Exposed hydrophobic side chains and open backbone groups ask different things of a partner: the former need nonpolar cover, the latter well-aimed hydrogen bonds. This site, on an MD-2-related lipid-recognition domain-containing protein from flies of the melanogaster group, presents both to a 73-residue minibinder. All structures and effects on binding described here are computed, not measured.

Target sequence: MEDGKEMYLVLSILIFYSVMETNSLFEFTNINCTSIDINVGEYEYCYLKSINRTYKYVSGKYKLHQTSISSVKLTFMMWKRLNGYKPFLFNVTVDACKFLKNPKSSPVIKYIYESFTTYSNMNHSCPFSGDVIIDKLPVGFLNHRATEILPIPEGSYLIEFHFSSLNSSFARTQVFFTIS

Starting binder: MTKKEQIIEKTIELAEKYKDDKELLKHILFAGEIFKMNAEQLLNNPDGSVEIDPDHISIEGLDKLVEAFKKIL

Modelled complex:
């Protein structure tokens, strides 16, 4: 009995049809950053910039007021706008410092990390000190990732990144986007 | 059977059941892939450094999610 081969064949066919029909476009619609505990740090800026109809990017800078942070939990949550925003598939909490030492162990987090790390100064292990910067992350880079590499169904979404240390929340980034 | 294998098998079952509903099918396939990746993350992190919503790593959770999609898509 070759159940595993039959399963992979059927799944491959279904995935192929989904990819063949994909003609989707990722667009940023808003970004909101909240400095929850200003003793830990605060966002100096956090904005979405539209250069023209087809070229937008996000930029953000979080100033860390403490000399270093070596224990950060990141909760990644995704929501889909239906009748209000409803939880949609992602609710993952990770020890960020352990992840940075071995990103391969967390495929979902690795996928998210790779969506911005090239445009950031976060490509290093803990501890973190100084400012955390994402500089001009363009919609085009995310479009390829969100519509071809891991195709997201059409709709309006919110991704939230919640940061805490020692059971105390200190920052939240909310990125709003559409797949159309 | 492993949790990953259970999720793959359930995803195929749901995809076949709803193959004529194109929008629902897209959501089923996407959810199945995410649930599969979540199972992999737990397997790779036995020390508890990754915490995942239990409803996003079980076949019962996938059933519930698809039923919710049916009502709102």
């Amino acid at each position: 009995m070759e159940d595993g081969k039959e399963m992979y064949l059927v799944l491959s066919i279904l995935i192929f049809y989904s990819v063949m029909e994909t003609n989707s476009l990722f667009e940023f619609t808003n970004i909101n950053c909240t400095s929850i505990d200003i003793n830990v740090g605060e966002y100096e800026y956090c904005y979405l910039k539209s250069i023209n109809r087809t070229y937008k990017y996000v930029s953000g800078k979080y100033k860390l007021h403490q000399t270093s942070i070596s224990s950060v939990k990141l909760t990644f949550m995704m929501w889909k706008r239906l009748n209000g925003y409803k939880p949609f598939l992602f609710n993952v909490t990770v020890d960020a410092c352990k992840f940075l030492k071995n990103p391969k162990s967390s495929p979902v987090i690795k996928y998210i990390y790779e969506s911005f790390t090239t445009y950031s100064n976060m490509n290093h292990s803990c501890p973190f000190s100084g400012d955390v910067i994402i500089d001009k992350l363009p919609v085009g880079f995310l479009n390829h990732r969100a519509t071809e590499i891991l195709p997201i169904p059409e709709g309006s979404y919110l991704i939230e990144f919640h940061f805490s240390s020692l059971n105390s929340s200190f920052a939240r980034t909310q990125v709003f986007f559409t797949i159309s | 059977m492993t949790k990953k294998e259970q999720i793959i098998e359930k995803t195929i079952e749901l995809a076949e059941k709803y193959k004529d509903d194109k929008e629902l099918l897209k959501h089923i396939l996407f959810a199945g892939e995410i649930f599969k990746m979540n199972a992999e993350q737990l397997l790779n992190n036995p020390d508890g450094s990754v915490e995942i919503d239990p409803d996003h790593i079980s076949i019962e959770g996938l059933d519930k999610l698809v039923e919710a999609f049916k009502k709102i898509l």

Each candidate is made from the baseline, the best design so far, and compared with it. Mutated residues belong to the binder, and the residues they touch belong to the target.

The first candidate combines E51M and D53S. Binder Glu51, in the strand, and Asp53, just beyond it, pair backbone to backbone with target Thr93 and Asn91. Predicted affinity decreases sharply, and no reliable complex emerges. Backbone pairing does not require particular side chains, so those bonds alone do not explain the loss.

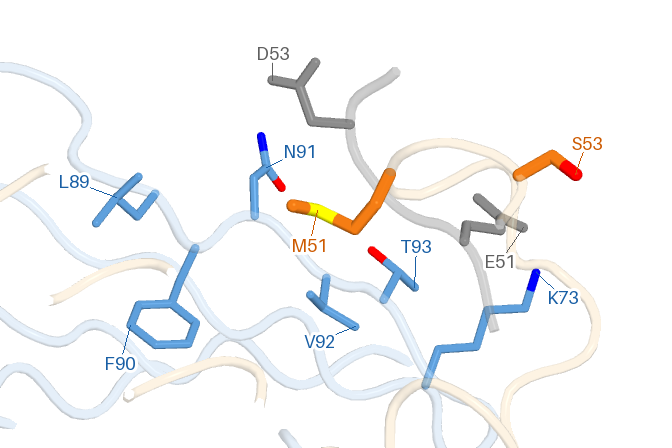
E51M and D53S overlaid on the baseline pose, with old side chains gray, new ones orange and target residues, including Asn91 and Thr93, blue. Only one of the repeated predictions is pictured each time, with dashes for its possible hydrogen bonds; the text follows the consensus of the predictions, so the two can differ.

E9Y and F35I change Glu9 in helix 1, which rests against target Met7, and Phe35 in helix 2, which touches Leu89. Predicted affinity is essentially unchanged, and neither mutation is kept. Tyr9 meets target Tyr8 while Ile35 has no lasting partner, suggesting that the Phe35 contact is dispensable or compensated.

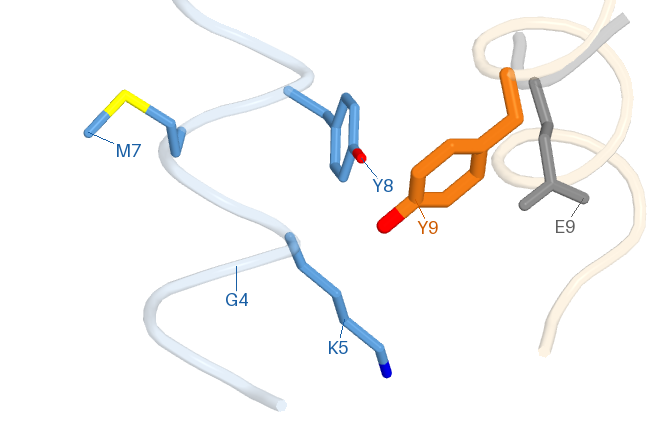
E9Y beside target Met7 and Tyr8.

K26Q and M37V both lie in helix 2, where Lys26 grazes target Glu21 and Pro153, and Met37 covers Pro107 and Val108. The pair is computed to be strongly unfavorable, leaving the binder's placement uncertain. Short, branched valine may lack methionine's reach, though either mutation could be responsible.

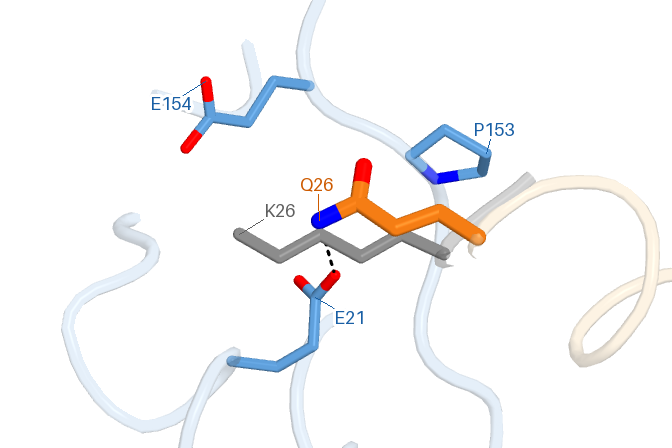
K26Q near target Glu21, Pro153 and Glu154.

Next come E9Q, at the contact with target Met7, and V50R, at a strand residue that brushes Val92, Thr93, Val94 and Ser106. They are predicted to impair binding severely, with no dependable docking. A long, charged arginine may fit poorly beside the target's valines.

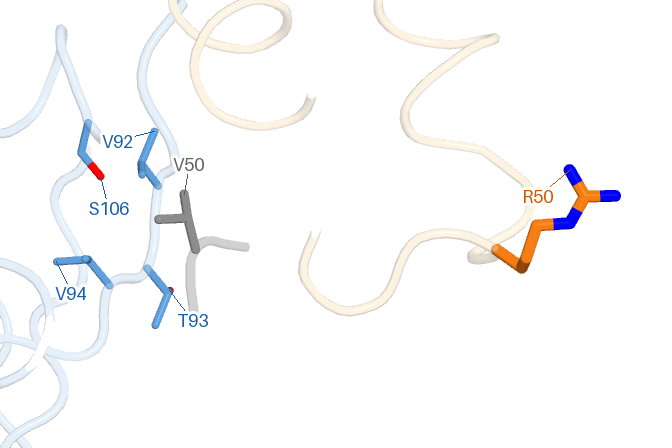
V50R overlaid on the baseline pose near target Val92, Val94 and Ser106.

N38H and Q41K alter helix 2. Asn38 lightly touches target Leu89, Val92 and Val108; Gln41 lies against Ser106 through Val108 and hydrogen-bonds to the backbone of Val108 and Ile109. Predicted affinity decreases greatly, and the complex is poorly defined. One possible reason is that lysine cannot accept hydrogen bonds as glutamine can.

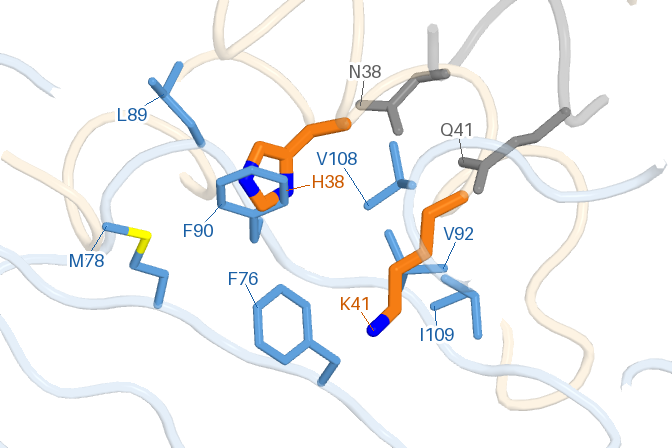
Q41K and N38H overlaid on the baseline pose with target Leu89, Val108 and Ile109.

Another candidate pairs E9Y with M37F, changing the residues that meet target Met7 and the Pro107–Val108 patch. It is computed to be highly unfavorable and yields no trustworthy arrangement. Since E9Y is tolerated alongside F35I, suspicion falls on the rigid ring replacing flexible Met37.

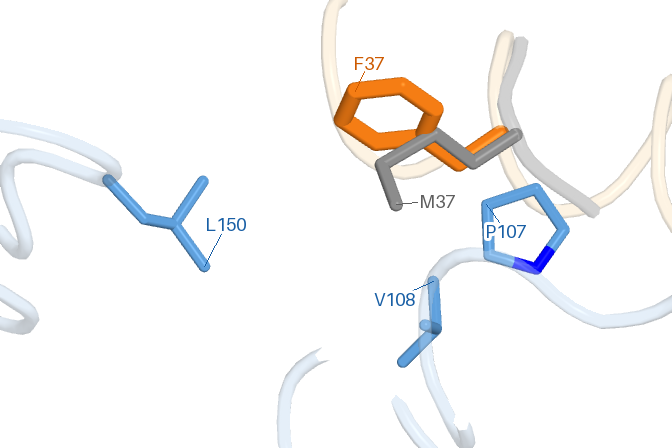
M37F beside target Pro107, Val108 and Leu150.

N45T replaces a loop asparagine bonded to the backbone of target Ser105, and F69I replaces a helix 3 ring lying against Phe88. Together they are predicted to impair binding greatly. No clear binding mode remains, so the loss of aromatic packing or of the hydrogen bond is only a possible cause.

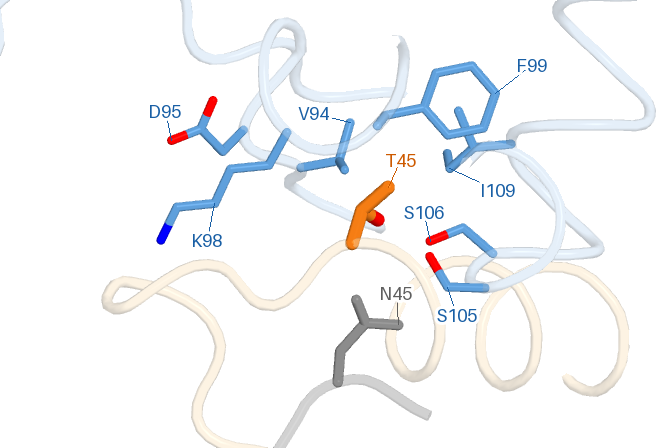
N45T overlaid on the baseline pose near target Lys98, Ser105 and Ser106.

E40L and D47Q remove two acids: Glu40 leans on target Pro107, and Asp47 forms a salt bridge with Lys98. Predicted affinity decreases steeply, and the binder cannot be placed reliably. Losing the charge pair may contribute, as may putting leucine in place of a polar residue.

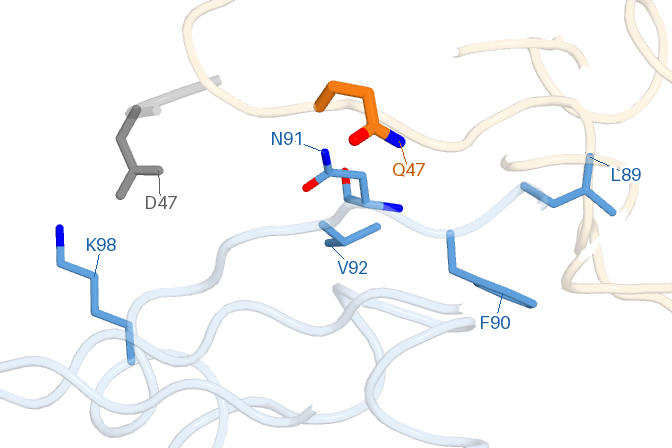
D47Q overlaid on the baseline pose with target Lys98 and Leu89 through Val92.

N45H and H56F change loop residues that hydrogen-bond to the target backbone, Asn45 at Ser105 and His56 at Leu89, against which it also rests. The result is computed to be unfavorable. His45 bonds to Ser105 and Ser106, and Phe56 spreads across Pro87 through Asn91 but forms no hydrogen bond. Binder His27 and Ala31 lose their packing with target Phe88 and Leu89, so the broader contact may come at its neighbors' expense.

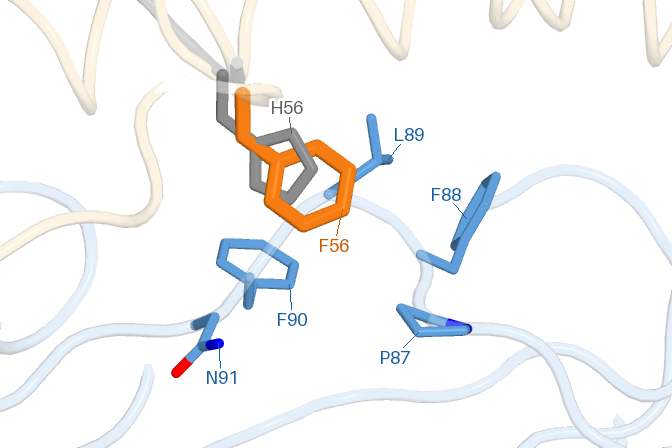
H56F against target Pro87 through Asn91.

I34L and S49Q follow. Ile34 sits on target Leu89 and Phe90, while Ser49 pairs with the Asp95 backbone and touches Lys98. Predicted affinity decreases substantially, with no credible complex. The hydrophobic patch may be sensitive to branching, or the loop may need a small residue.

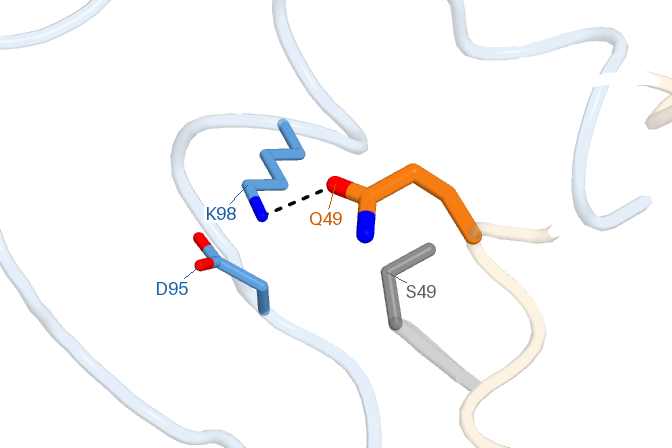
S49Q near target Asp95 and Lys98.

In helix 3, L65R and F69L replace the residues covering target Leu89 and Phe88, respectively. This candidate is predicted to impair binding. Arg65 trades its nonpolar contact for a bond to the Pro87 backbone, and Leu69 still reaches Phe88. Binder Asn44, Asn45 and Asp47 also lose interactions with target Ser105 and Lys98. Thinner hydrophobic cover is a plausible cause.

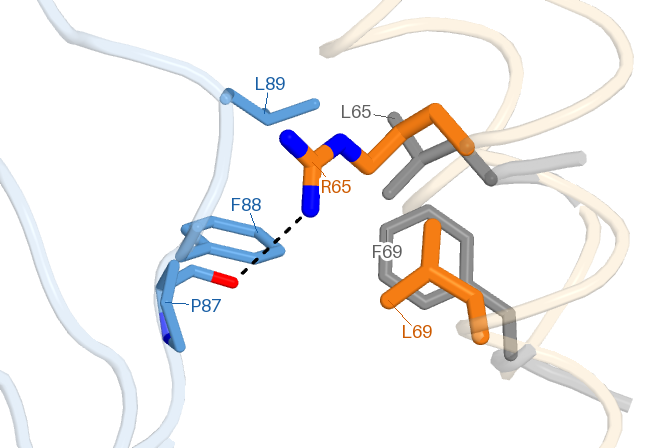
L65R and F69L beside target Pro87, Phe88 and Leu89.

K3I changes a helix 1 lysine with no lasting target contact, and N38H revisits the asparagine that skims Leu89, Val92 and Val108. Predicted affinity increases, and both mutations enter the baseline. His38 hydrogen-bonds to the Leu89 backbone and lies against Val108, perhaps filling space that asparagine leaves open. Helix 1 gains contacts with target Lys5 and Tyr8, although some with Ser105 and Lys98 disappear. Neither mutation is isolated, but Q41K now looks the likelier problem in the earlier N38H candidate.

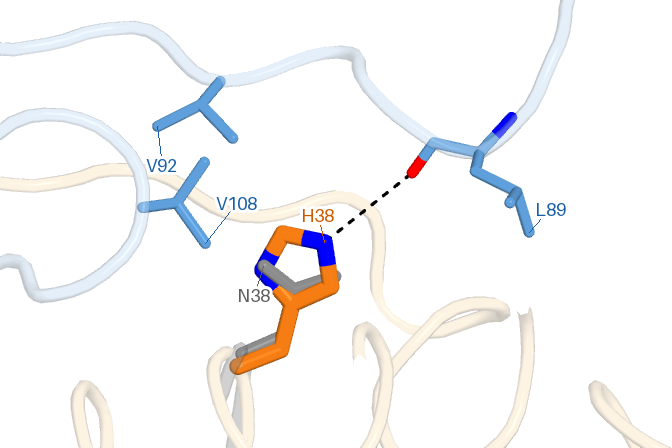
N38H among target Leu89, Val92 and Val108.

L29A shortens a helix 2 leucine that now touches target Ile15, Phe16 and Val19, while F69W enlarges the ring on Phe88. The combination is computed to be favorable and becomes the baseline. Ala29 has no persistent contact here, whereas Trp69 spans Phe88 and Leu89. A preference for a broad aromatic surface would fit the poorer Ile69 and Leu69 candidates, though each carries a second mutation.

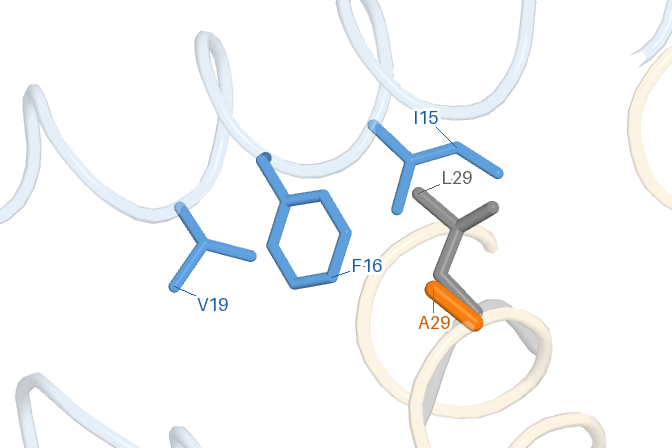
L29A near target Ile15, Phe16 and Val19.

E9R and M37K place positive charges at Glu9, now without a regular partner, and Met37, still on target Pro107 and Val108. They are predicted to impair binding severely, leaving no convincing pose. Charge probably suits that nonpolar patch poorly, and the valine and phenylalanine candidates likewise point toward keeping methionine.

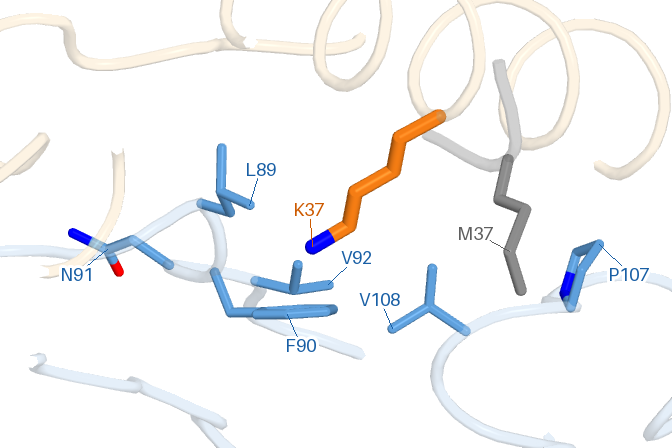
M37K overlaid on the baseline pose near target Pro107 and Val108.

E23D shortens an acid that just reaches target Glu154, and N44Q lengthens an amide that touches Ser105 and bonds to its backbone. Predicted affinity decreases sharply. Gln44 keeps the contact without the hydrogen bond, and binder His38 loses its bond to target Leu89. Amide reach may therefore matter at position 44.

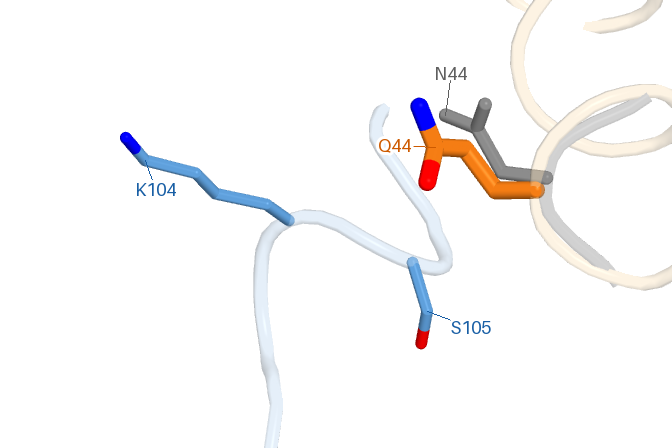
N44Q beside target Lys104 and Ser105.

E23S and L73E affect residues in faint contact with the target, Glu23 with Glu154 and the terminal Leu73 with Lys80 and Leu82. The pair is computed to be unfavorable. Neither new residue holds a contact and the binder shifts position, which such small local losses do not readily explain.

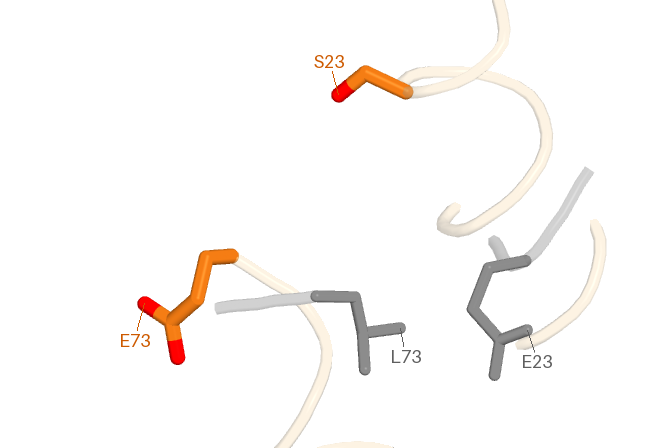
E23S and L73E with the baseline binder overlaid on the new pose and no target residue close enough to draw.

F30Y adds a hydroxyl to a ring nestled between the target segments around Phe88 and Pro151, and E40K reverses a charge at the fringe of Ser105 and Pro107. This is predicted to impair binding greatly, and no well-defined complex results. Burying a hydroxyl among nonpolar residues may be costly, although the lysine could also contribute.

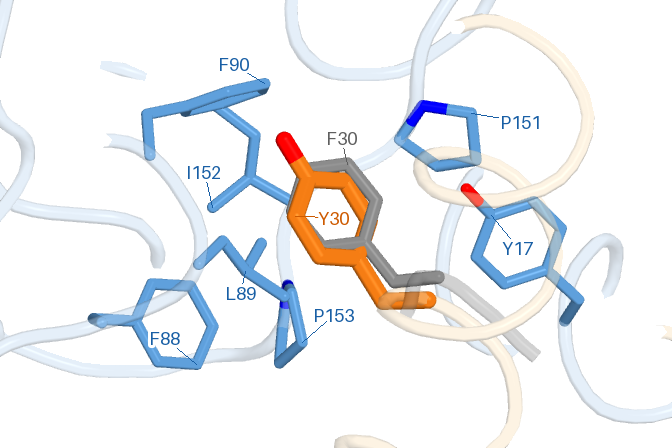
F30Y among target Phe88 through Phe90 and Pro151 through Pro153.

Q41D changes the glutamine bonded to the backbone of target Val108 and Ile109, and I57T changes a loop residue with no sustained target contact. The candidate is predicted to improve binding, and both mutations are kept. Asp41 touches only Ser106, while binder Asn45 gains a hydrogen bond to Ser106 and binder Asp53 settles against Asn91. An acid may suit the start of the target helix at Pro107, consistent with the poor Lys41 candidate, but Thr57 could share the credit.

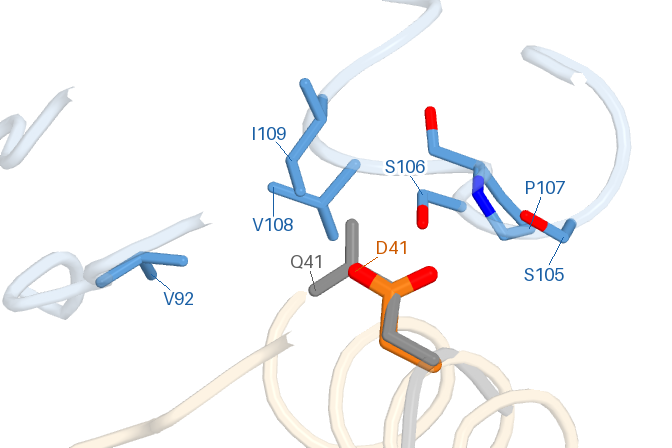
Q41D beside target Ser105 through Ile109.

This baseline is the best design overall. It carries K3I, L29A, N38H, Q41D, I57T and F69W, with a confidently modelled interface and predicted binding far better than at the start.

Final binder: MTIKEQIIEKTIELAEKYKDDKELLKHIAFAGEIFKMHAEDLLNNPDGSVEIDPDHTSIEGLDKLVEAWKKIL

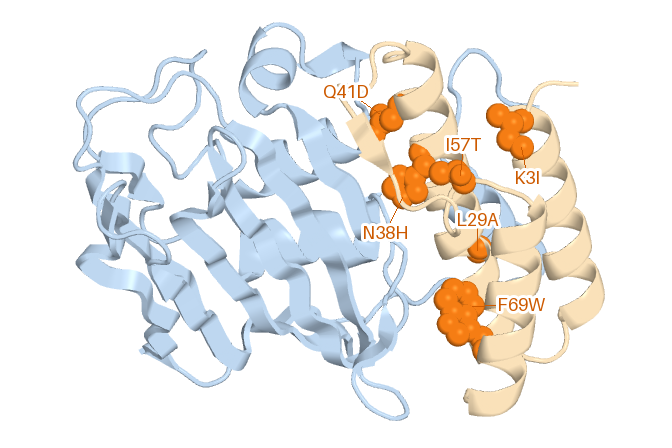
The whole final complex, with the target pale blue, the binder pale orange and side chains that differ from the start as orange spheres.

The predictions favor close hydrophobic cover of target Phe88 through Phe90, supplied by binder Phe30, Ile34 and a large aromatic at position 69, with Phe30 also reaching Leu150 through Pro153. They favor flexible Met37 over target Pro107 and Val108, and histidine at 38 to combine packing with a backbone hydrogen bond. Alanine suffices at 29, where it finally meets target Val10, Ile13 and Leu14.

Around this core, the favored binder places short polar residues, Asp41, Asn44 and Asn45, by target Ser105 and Ser106, and pairs the backbone of Ser49, Glu51 and Asp53 with the target strand. Because mutations come in pairs, individual preferences remain inferences. With that caution, the predictions argue against positive charge at binder positions 37, 41, 50 and 65, a hydroxyl on the ring at 30, a branched or aromatic residue at 37, a longer amide at 44, and a smaller aliphatic side chain at 69.